# What does this patch of Stage 0 sporulation protein A homolog ask of a binder?

Picture a largely nonpolar strip of protein surface, built from helix faces and the loops beside them, with an acidic residue at one edge. This is the part of the target that our binder covers. The target is Stage 0 sporulation protein A homolog from Eubacteriales, perhaps only one domain of it; proteins of this family are known for controlling entry into sporulation. The binder is a small helical protein of 82 residues.

The structures and binding effects discussed here are all computed, none measured.

Target sequence: MRNMSYGVKKKKILIIEDDPVLNQGICLTLGRAEYEIEKAFCLEEARSRYKKESFDLVLLDFNLPDGSGYDFLKEIRQESKESILILTTNDLEIDMIKALGLRVDDYVTKPFSLMVLRARVEALLRCSSMDRRQEID

Starting binder sequence: MEEEKEELKKVLKGMKKIIEKLSGLSPEMRNNAEIIIDILWEDYEKTKDEKEKEEIVKKAKEFYEILRKRYEKEEKKEEKNQ

Structure prediction before any mutation:
């Protein structure tokens, strides 16, 4: 089934976080009419959803019950240019990502304020729209 | 409708009580949970569309159930340790 929208295009966000309280909390904080949000609670769900749809932003927790978010980051960065925001417990994980040459667009260290996360997401989605237009040229 | 508003109030009040009982939430997660409660109430008050109001109440109920399930998990752990 094809979703066709004109005029106002909703940004699509994939939230990958195993803690149901945090995952749903992020979803509710971002639950504006301008966003379509998909949730995944583990890597297997994340891979399934990512294969079915295109996303403008992926919120990726590195600590998942069935593996490391790092493996998923490697998988999606090979072929795509969506914005990626990492949810991490410490800056050492981000230093490792940079040392391995993987590009991420932002990160937030746990614990974090949901209002700060919301502001970061809004800023990223503004920049993503500009990048997408330039790419098409 | 006044019935939906009272239902939302009950759900949000229940969330506050569960958050107080949960032992596994960090201070920031507790603060975030309070932020979520405020967002749900503000969205309900600002929205004039009855269908959107129904969605807000449904979302609140879903979050309440997630919190309740977490509390039940904590109670099971404590019973096992005793």
């Amino acid at each position: 089934m094809r979703n066709m929208s004109y005029g106002v295009k909703k940004k699509k966000i994939l939230i990958i976080e195993d803690d149901p309280v945090l995952n749903q909390g992020i979803c509710l904080t971002l639950g504006r009419a301008e966003y379509e949000i998909e949730k995944a609670f583990c890597l297997e769900e994340a891979r399934s959803r990512y294969k079915k749809e295109s996303f403008d932003l992926v919120l990726l927790d590195f600590n998942l019950p069935d593996g490391s978010g790092y493996d998923f980051l490697k998988e999606i960065r090979q072929e795509s240019k969506e914005s990626i925001l990492i949810l991490t417990t410490n800056d050492l994980e981000i230093d490792m990502i940079k040392a391995l040459g993987l590009r991420v667009d932002d990160y937030v260290t746990k614990p974090f304020s949901l209002m700060v996360l919301r502001a970061r997401v809004e800023a990223l989605l503004r920049c993503s729209s500009m990048d997408r237009r330039q790419e098409i040229d | 409708m006044e019935e939906e508003k009272e239902e939302l109030k009950k759900v949000l009040k229940g969330m506050k009580k569960i958050i107080e009982k949960l032992s596994g939430l960090s201070p920031e997660m507790r603060n975030n949970a309070e932020i979520i409660i405020d967002i749900l109430w503000e969205d309900y008050e600002k929205t004039k569309d009855e269908k959107e109001k129904e969605e807000i109440v449904k979302k609140a109920k879903e979050f309440y159930e997630i919190l309740r399930k977490r509390y039940e998990k904590e109670e099971k752990k404590e019973e096992k340790n005793q």

How does the starting design sit on this surface? Two binder helices do the work. On helix 2, E28 and N32 meet the target's loop at P111, F112 and S113, with N32 reaching L114 too. Further along, I35 lies against the target's M115, I36 against G25, L28 and L114, and I39 against T29. On helix 3, K59, F63, I66 and L67 cover the target's P20, V21, Q24 and L28 between them, and R70 pairs with the acidic D19. Which of these side chains can change, and into what?

## 1. R70M

How would you characterise the binding outcome of R70M? In the starting design, the binder's R70 forms a salt bridge with the target's D19 and rests against V21. The swap puts an uncharged side chain there.

The prediction is impaired binding, so the starting design remains the current lead. The model finds no reliable placement for M70, so its contacts cannot be read. Methionine cannot pair with D19 through charge, which probably accounts for some of the loss.

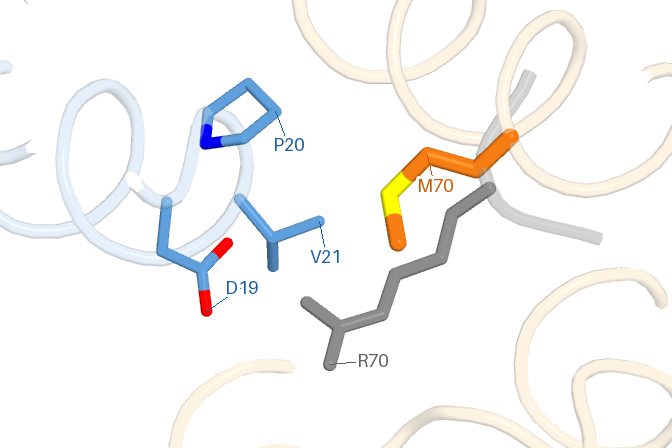
Close-up of R70M, with the old side chain in gray, the new one in orange and the target's D19, P20 and V21 in blue. In every panel, a dashed line is a polar contact in that particular model; only those that persist from model to model count as bonds in the text.

## 2. E28R with E62V

How would you rate this pair as a modification to the binder's binding? E28, on helix 2, lies against the target's P111, F112 and S113 and hydrogen-bonds to the backbone of S113. E62, on helix 3, only grazes the target's Q24. One swap reverses a charge; the other removes one.

Harmful, most likely, by the prediction, and the current lead stands. Neither new side chain settles into a dependable position. Arginine is longer than glutamate and opposite in charge, which may suit the loop poorly, but the two swaps arrive together and their shares are unknown.

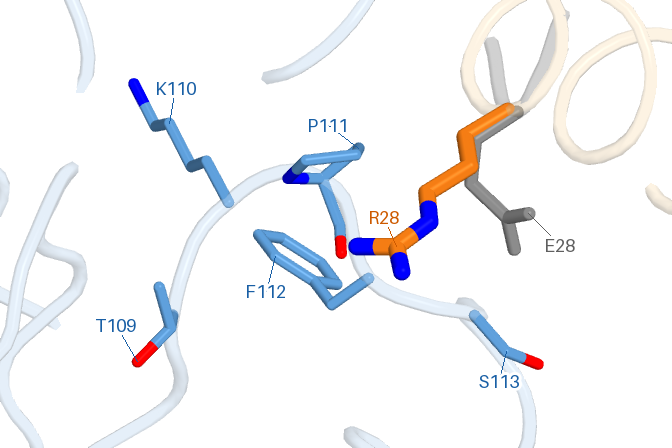
Close-up of E28R, laid onto the earlier design's pose, with the target's T109, K110, P111, F112 and S113.

## 3. N32F with R70G

Is this variant predicted to bind the target more strongly? N32 hydrogen-bonds to the backbone of the target's F112 and L114 and touches S113 and L114. R70 holds its salt bridge with D19 and its contact with V21. One swap brings in an aromatic ring; the other leaves no side chain at all.

No, it is predicted to bind more weakly, and the starting design still leads. The model cannot place F32 or G70 with confidence. A likely reason is lost polarity: phenylalanine's side chain cannot hydrogen-bond as asparagine's does, and glycine offers D19 no charge. This design cannot say which loss matters more.

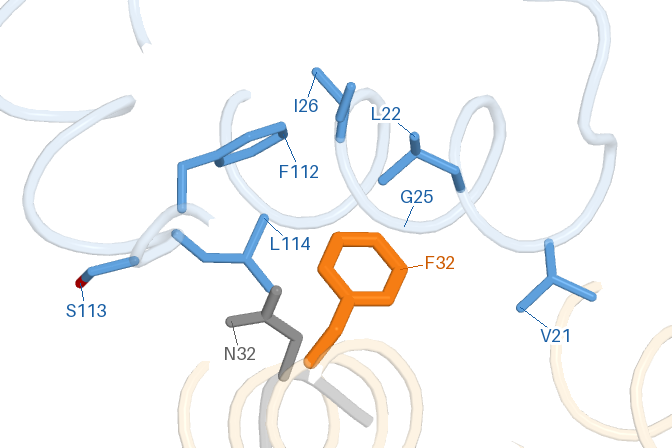
Close-up of N32F, with the target's V21, L22, G25, I26, F112, S113 and L114.

## 4. E28D with F63I

Favourable or unfavourable for binding? E28 is back under test, this time keeping its charge but losing length. F63, on helix 3, lies against the target's V21, Q24 and L28, and here it gives up its ring for a branched aliphatic chain.

Unfavourable, the model predicts, so nothing is carried forward. No trustworthy arrangement emerges for D28 or I63. Aspartate is shorter than glutamate and isoleucine lacks an aromatic ring, so either may fill its place less well. The pair leaves that open.

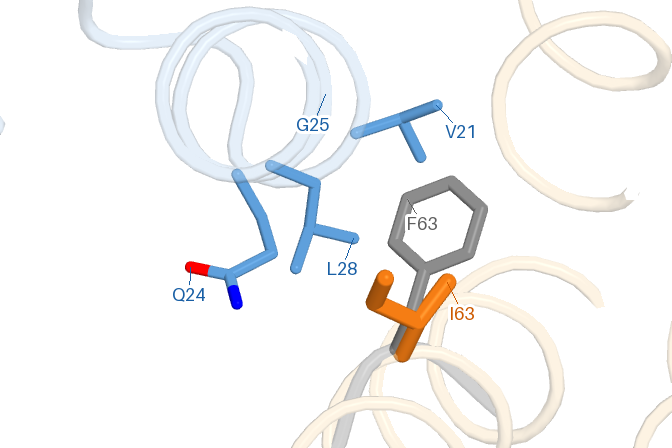
Close-up of F63I, laid onto the earlier design's pose, with the target's V21, Q24, G25 and L28.

## 5. I36L

Would I36L compromise the binder's hold on the target? I36 sits mid-interface on helix 2, touching the target's G25, L28 and L114. Leucine has the same number of atoms and is just as nonpolar; only the branching differs.

Yes, the swap is predicted to compromise the hold, and the current lead is unchanged. L36 has no well-defined position in the model. Since size and polarity barely change, the shape of the side chain is the likelier issue.

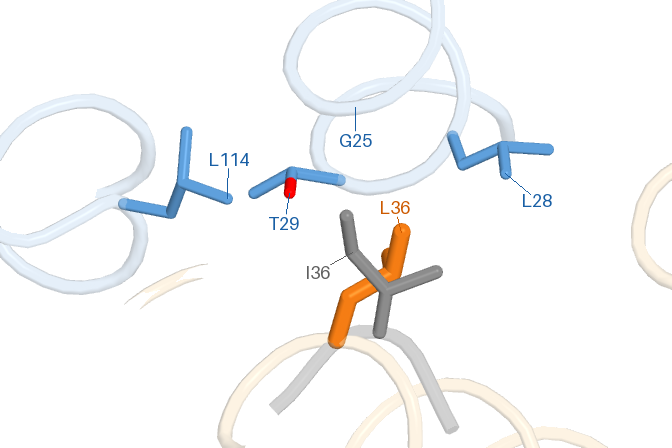
Close-up of I36L, with the target's G25, L28, T29 and L114.

## 6. F63L with L67F

What happens when leucine and phenylalanine trade places on helix 3? F63 touches the target's V21, Q24 and L28, while L67, one turn along, touches only V21. The total nonpolar content stays the same, but the ring moves.

Characterise the outcome as impaired binding, again a prediction; the starting design keeps the lead. The contacts of L63 and F67 are too uncertain to read. Perhaps the ring is worth more at 63, where it has more neighbours, though the double swap cannot separate that from crowding at 67.

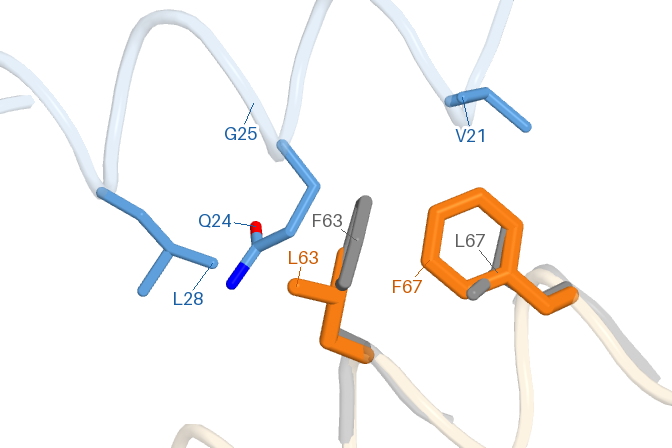
Close-up of F63L and L67F, laid onto the earlier design's pose, with the target's V21, Q24, G25 and L28.

## 7. R70L

How does leucine rate at position 70, where the starting arginine pairs with the target's D19 and touches V21? Leucine could in principle still offer V21 a nonpolar surface.

Harmful, most likely, is the computed answer, and the current lead holds. L70 gets no clear placement. As with methionine, the missing positive charge opposite D19 is the plausible reason, and here too the swap is tested alone.

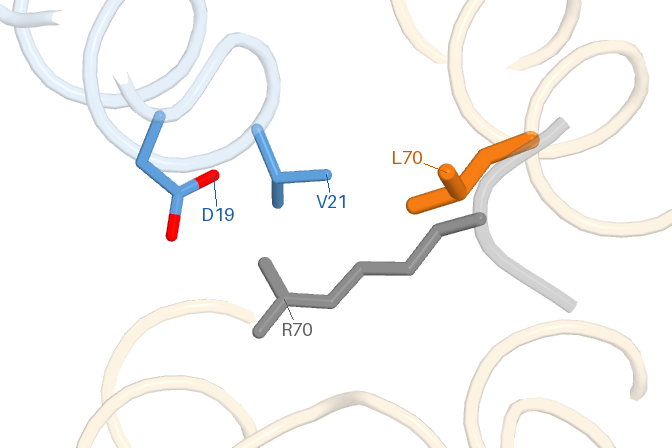
Close-up of R70L, with the target's D19 and V21.

## 8. E28Q with K59Q

Is this variant predicted to bind more strongly? Both swaps replace a charged side chain with a neutral, polar one. E28 touches the target's P111, F112 and S113 and hydrogen-bonds to the backbone of S113; K59, on helix 3, lies against L28.

Yes, and by a wide margin in the prediction. This becomes the current lead, carrying Q28 and Q59. Q28 keeps all three neighbours, though the hydrogen bond to S113 is no longer seen, and Q59 stays against L28. The contacts alone do not explain so large a gain. Perhaps neutral side chains sit more easily on this mostly nonpolar surface, but the two are not tested separately.

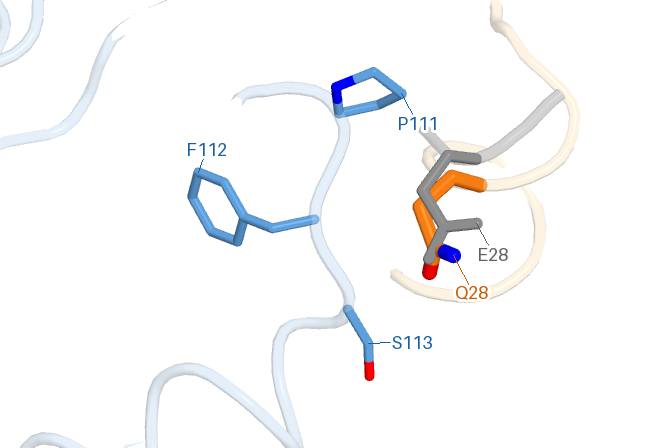
Close-up of E28Q, with the target's P111, F112 and S113.

## 9. L25F

Is L25F favourable or unfavourable? L25 lies in the loop before helix 2 and has no steady contact with the target. The swap makes it larger and aromatic.

Favourable, by a plain margin, in the model's estimate. The current lead now carries F25 alongside Q28 and Q59. F25 brushes the target's V21, where leucine made no steady contact. The extra reach of the larger side chain may help, although so light a touch is thin evidence.

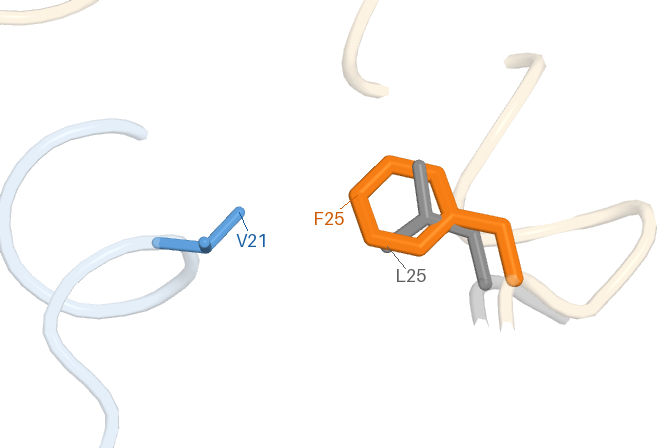
Close-up of L25F, with the target's V21.

## 10. Q28R with I66F

Would these swaps compromise the hold on the target? Q28 rests on the target's P111, F112 and S113. I66, on helix 3, touches P20, V21 and Q24. One position gains a positive charge, the other a bulky ring.

Yes, severely, according to the prediction, so neither is kept. The model commits to no position for R28 or F66. A charge returning at 28 and extra bulk at 66 are both reasonable suspects, and nothing here divides the blame.

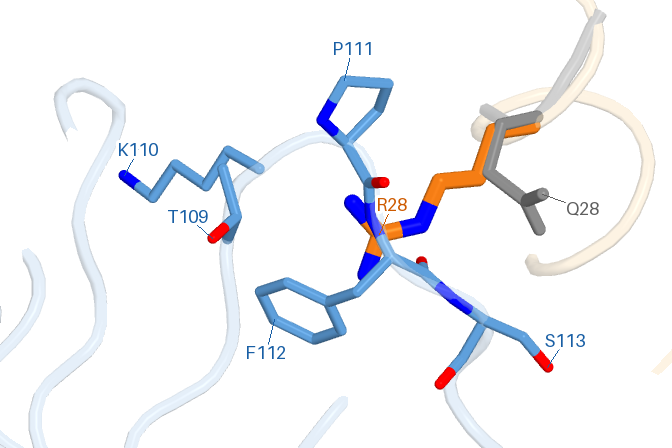
Close-up of Q28R, laid onto the earlier design's pose, with the target's T109, K110, P111, F112 and S113.

## 11. D43K

How would you characterise D43K? D43, towards the end of helix 2, has no steady contact with the target. The swap turns a short acid into a long base.

Unchanged binding, the model predicts, and the current lead stays as it was. Yet K43 does find partners, hydrogen-bonding to the backbone of the target's L28 and G31, and the binder's N32 now also touches S113. Why don't these gains register? The contacts do not say; some unseen cost may cancel them.

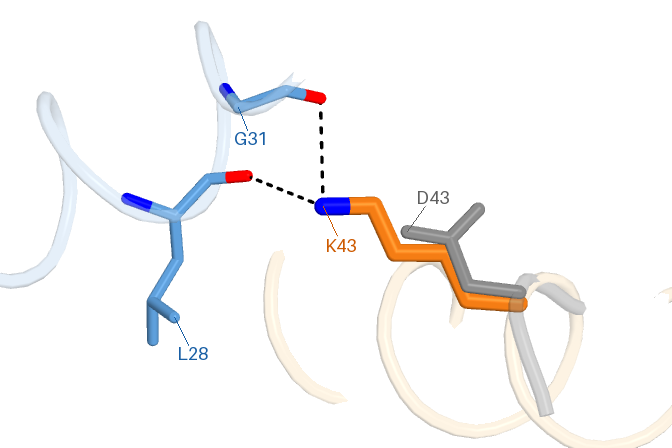
Close-up of D43K, with the target's L28 and G31.

## 12. L40V

How do you rate L40V? L40, on helix 2, only skims the target's L28. Valine is smaller but equally nonpolar.

Harmful, most likely, in the computed ranking, so L40 stays. The contacts seem to argue otherwise: V40 rests firmly on L28, E52 forms a salt bridge with the target's K10, E55 touches R32, and the backbone of Q59 hydrogen-bonds to Q24. Against that, Q59 loses its packing on L28. Counting contacts does not explain this result.

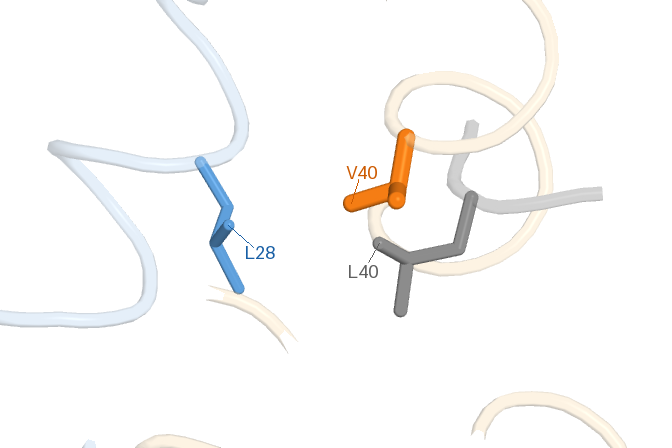
Close-up of L40V, with the target's L28.

## 13. Q59K with F63L

Does the target gain a stronger partner here? Q59 lies against the target's L28, and F63 against V21, Q24 and L28. The swaps restore the starting lysine at 59 and remove the ring at 63.

No, it is predicted to bind far more weakly, and the current lead is untouched. K59 and L63 have no dependable placement. A renewed charge beside L28 and a lost aromatic ring could each contribute; the pair does not tell us how much.

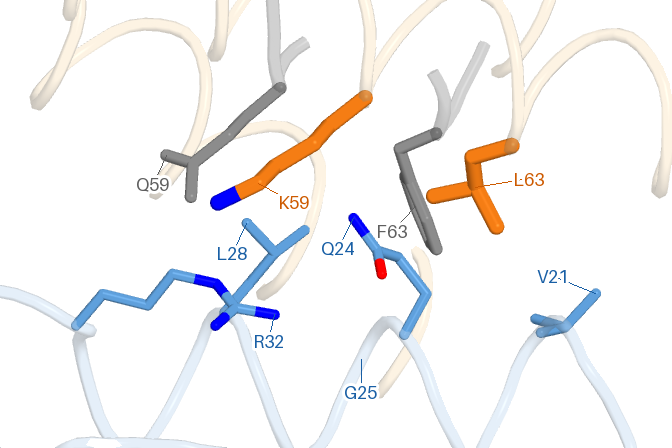
Close-up of F63L and Q59K, with the target's V21, Q24, G25, L28 and R32.

## 14. D43K with K46A

Favourable, or unfavourable? D43 and K46, both on helix 2, have no steady contact with the target. One swap reverses a charge, and the other trims a long side chain to a methyl group.

Neither; it looks neutral in the prediction, and the lead does not change. K43 again hydrogen-bonds to the backbone of the target's L28 and G31, while A46 touches nothing steadily. Alanine's silence fits a position that was not in contact to begin with.

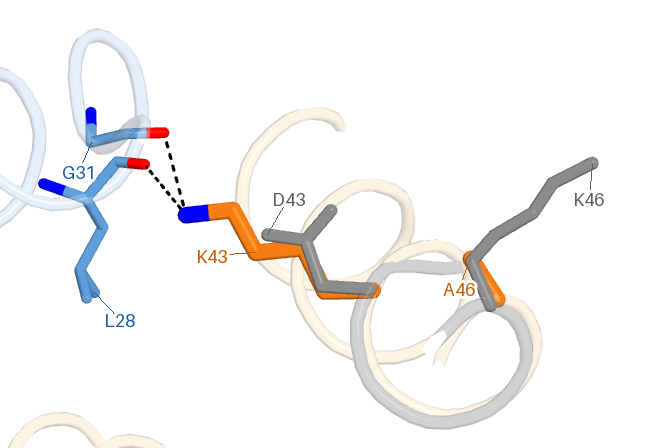
Close-up of D43K and K46A, with the target's L28 and G31.

## 15. L40F with F63I

Would this pair loosen the binder's hold? L40 skims the target's L28, and F63 covers V21, Q24 and L28. The ring disappears from helix 3 while a new one appears on helix 2.

Yes, the hold is expected to weaken greatly, and both swaps are dropped. No confident contacts can be assigned to F40 or I63. Phenylalanine may be too large at 40, or isoleucine a poor stand-in for the ring at 63; the design cannot choose between them.

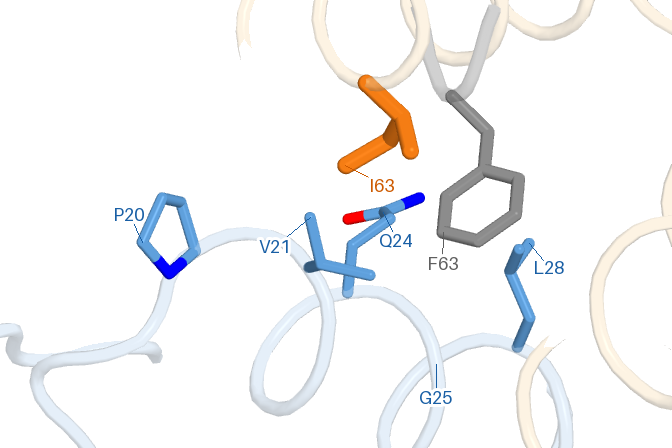
Close-up of F63I, with the target's P20, V21, Q24, G25 and L28.

## 16. S23T

What does one extra methyl group do in the loop before helix 2? S23 has no steady contact with the target, and threonine keeps its hydroxyl.

Binding is predicted to be unchanged, so S23 remains in the current lead. T23 makes no steady contact either, though the binder's N32 picks up the target's S113. A small change away from the interface plausibly has little effect.

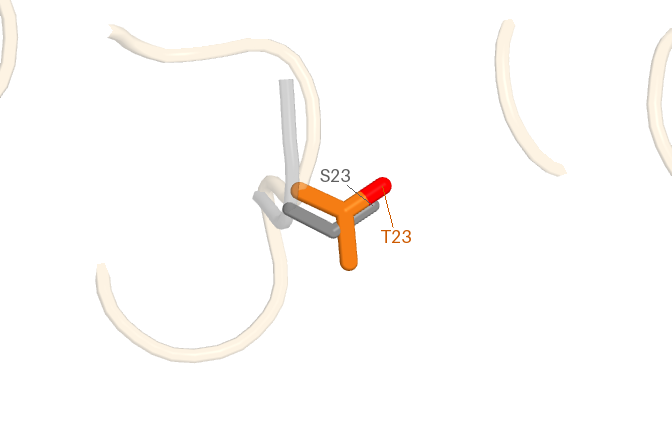
Close-up of S23T, with no target residue near enough to be drawn.

## 17. I36V with D43K

How does this pair rate? I36 touches the target's G25, L28 and L114, and D43 touches nothing steadily. Valine is one carbon smaller than isoleucine; lysine at 43 is already familiar.

Beneficial, most likely: the prediction is plainly better, and the current lead takes on V36 and K43. V36 keeps G25 and L28 but gives up L114. K43 hydrogen-bonds to the backbone of L28 and G31, and L40 now rests on L28. Since D43K alone looks neutral, valine's smaller size may be what helps, perhaps only in company with K43. I36V is never tested alone.

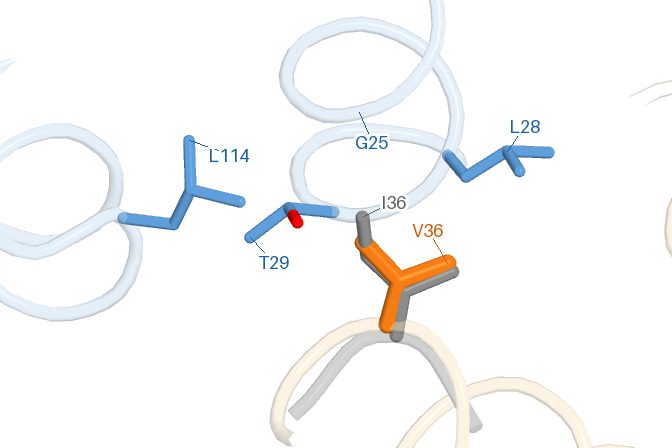
Close-up of I36V, with the target's G25, L28, T29 and L114.

## Where does this leave the binder?

The last lead is the best design overall. It differs from the start by L25F, E28Q, I36V, D43K and K59Q, and is predicted to bind far better.

Final binder sequence: MEEEKEELKKVLKGMKKIIEKLSGFSPQMRNNAEIVIDILWEKYEKTKDEKEKEEIVKQAKEFYEILRKRYEKEEKKEEKNQ

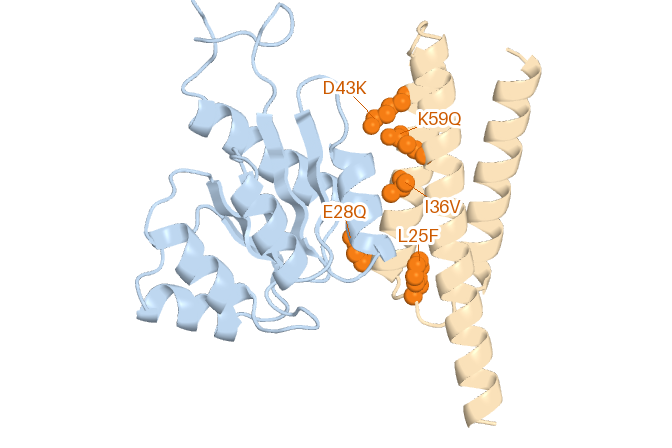
The whole final complex, with the target in pale blue, the binder in pale orange and the side chains that differ from the start as orange spheres.

## What does this target want from a binder?

Begin at the acidic edge. The predictions favor arginine at 70, facing the target's D19. Methionine and leucine each fail there alone, and glycine fails in a pair, so avoid giving up the positive charge.

What about the nonpolar centre, around V21, Q24 and L28? Phenylalanine looks best at 63: every design that replaces it with leucine or isoleucine is predicted to be worse, though always alongside another swap. Keep I66 and L67 too, with the same caution, since phenylalanine at either was tried only in a pair. At 36, a side chain branched next to the backbone seems to fit: valine appears in the best design, while leucine loses on its own. At 40, leucine is favored over valine, and phenylalanine appears only in a poor pair. Phenylalanine at 25 helps by itself.

And the loop at P111, F112 and S113? Glutamine at 28 is favored over glutamate, aspartate and arginine, and glutamine at 59 over lysine, but neither position was isolated. Asparagine at 32 is worth keeping for its hydrogen bonds to the target's backbone, though its only replacement came with the loss of R70.

Where is there freedom? Positions 23 and 46 tolerate the small changes tried. Lysine at 43 gains hydrogen bonds yet looks neutral alone, a reminder that a new contact is not automatically a better binder. I35 and I39, against M115 and T29, were never varied, so their alternatives remain an open question.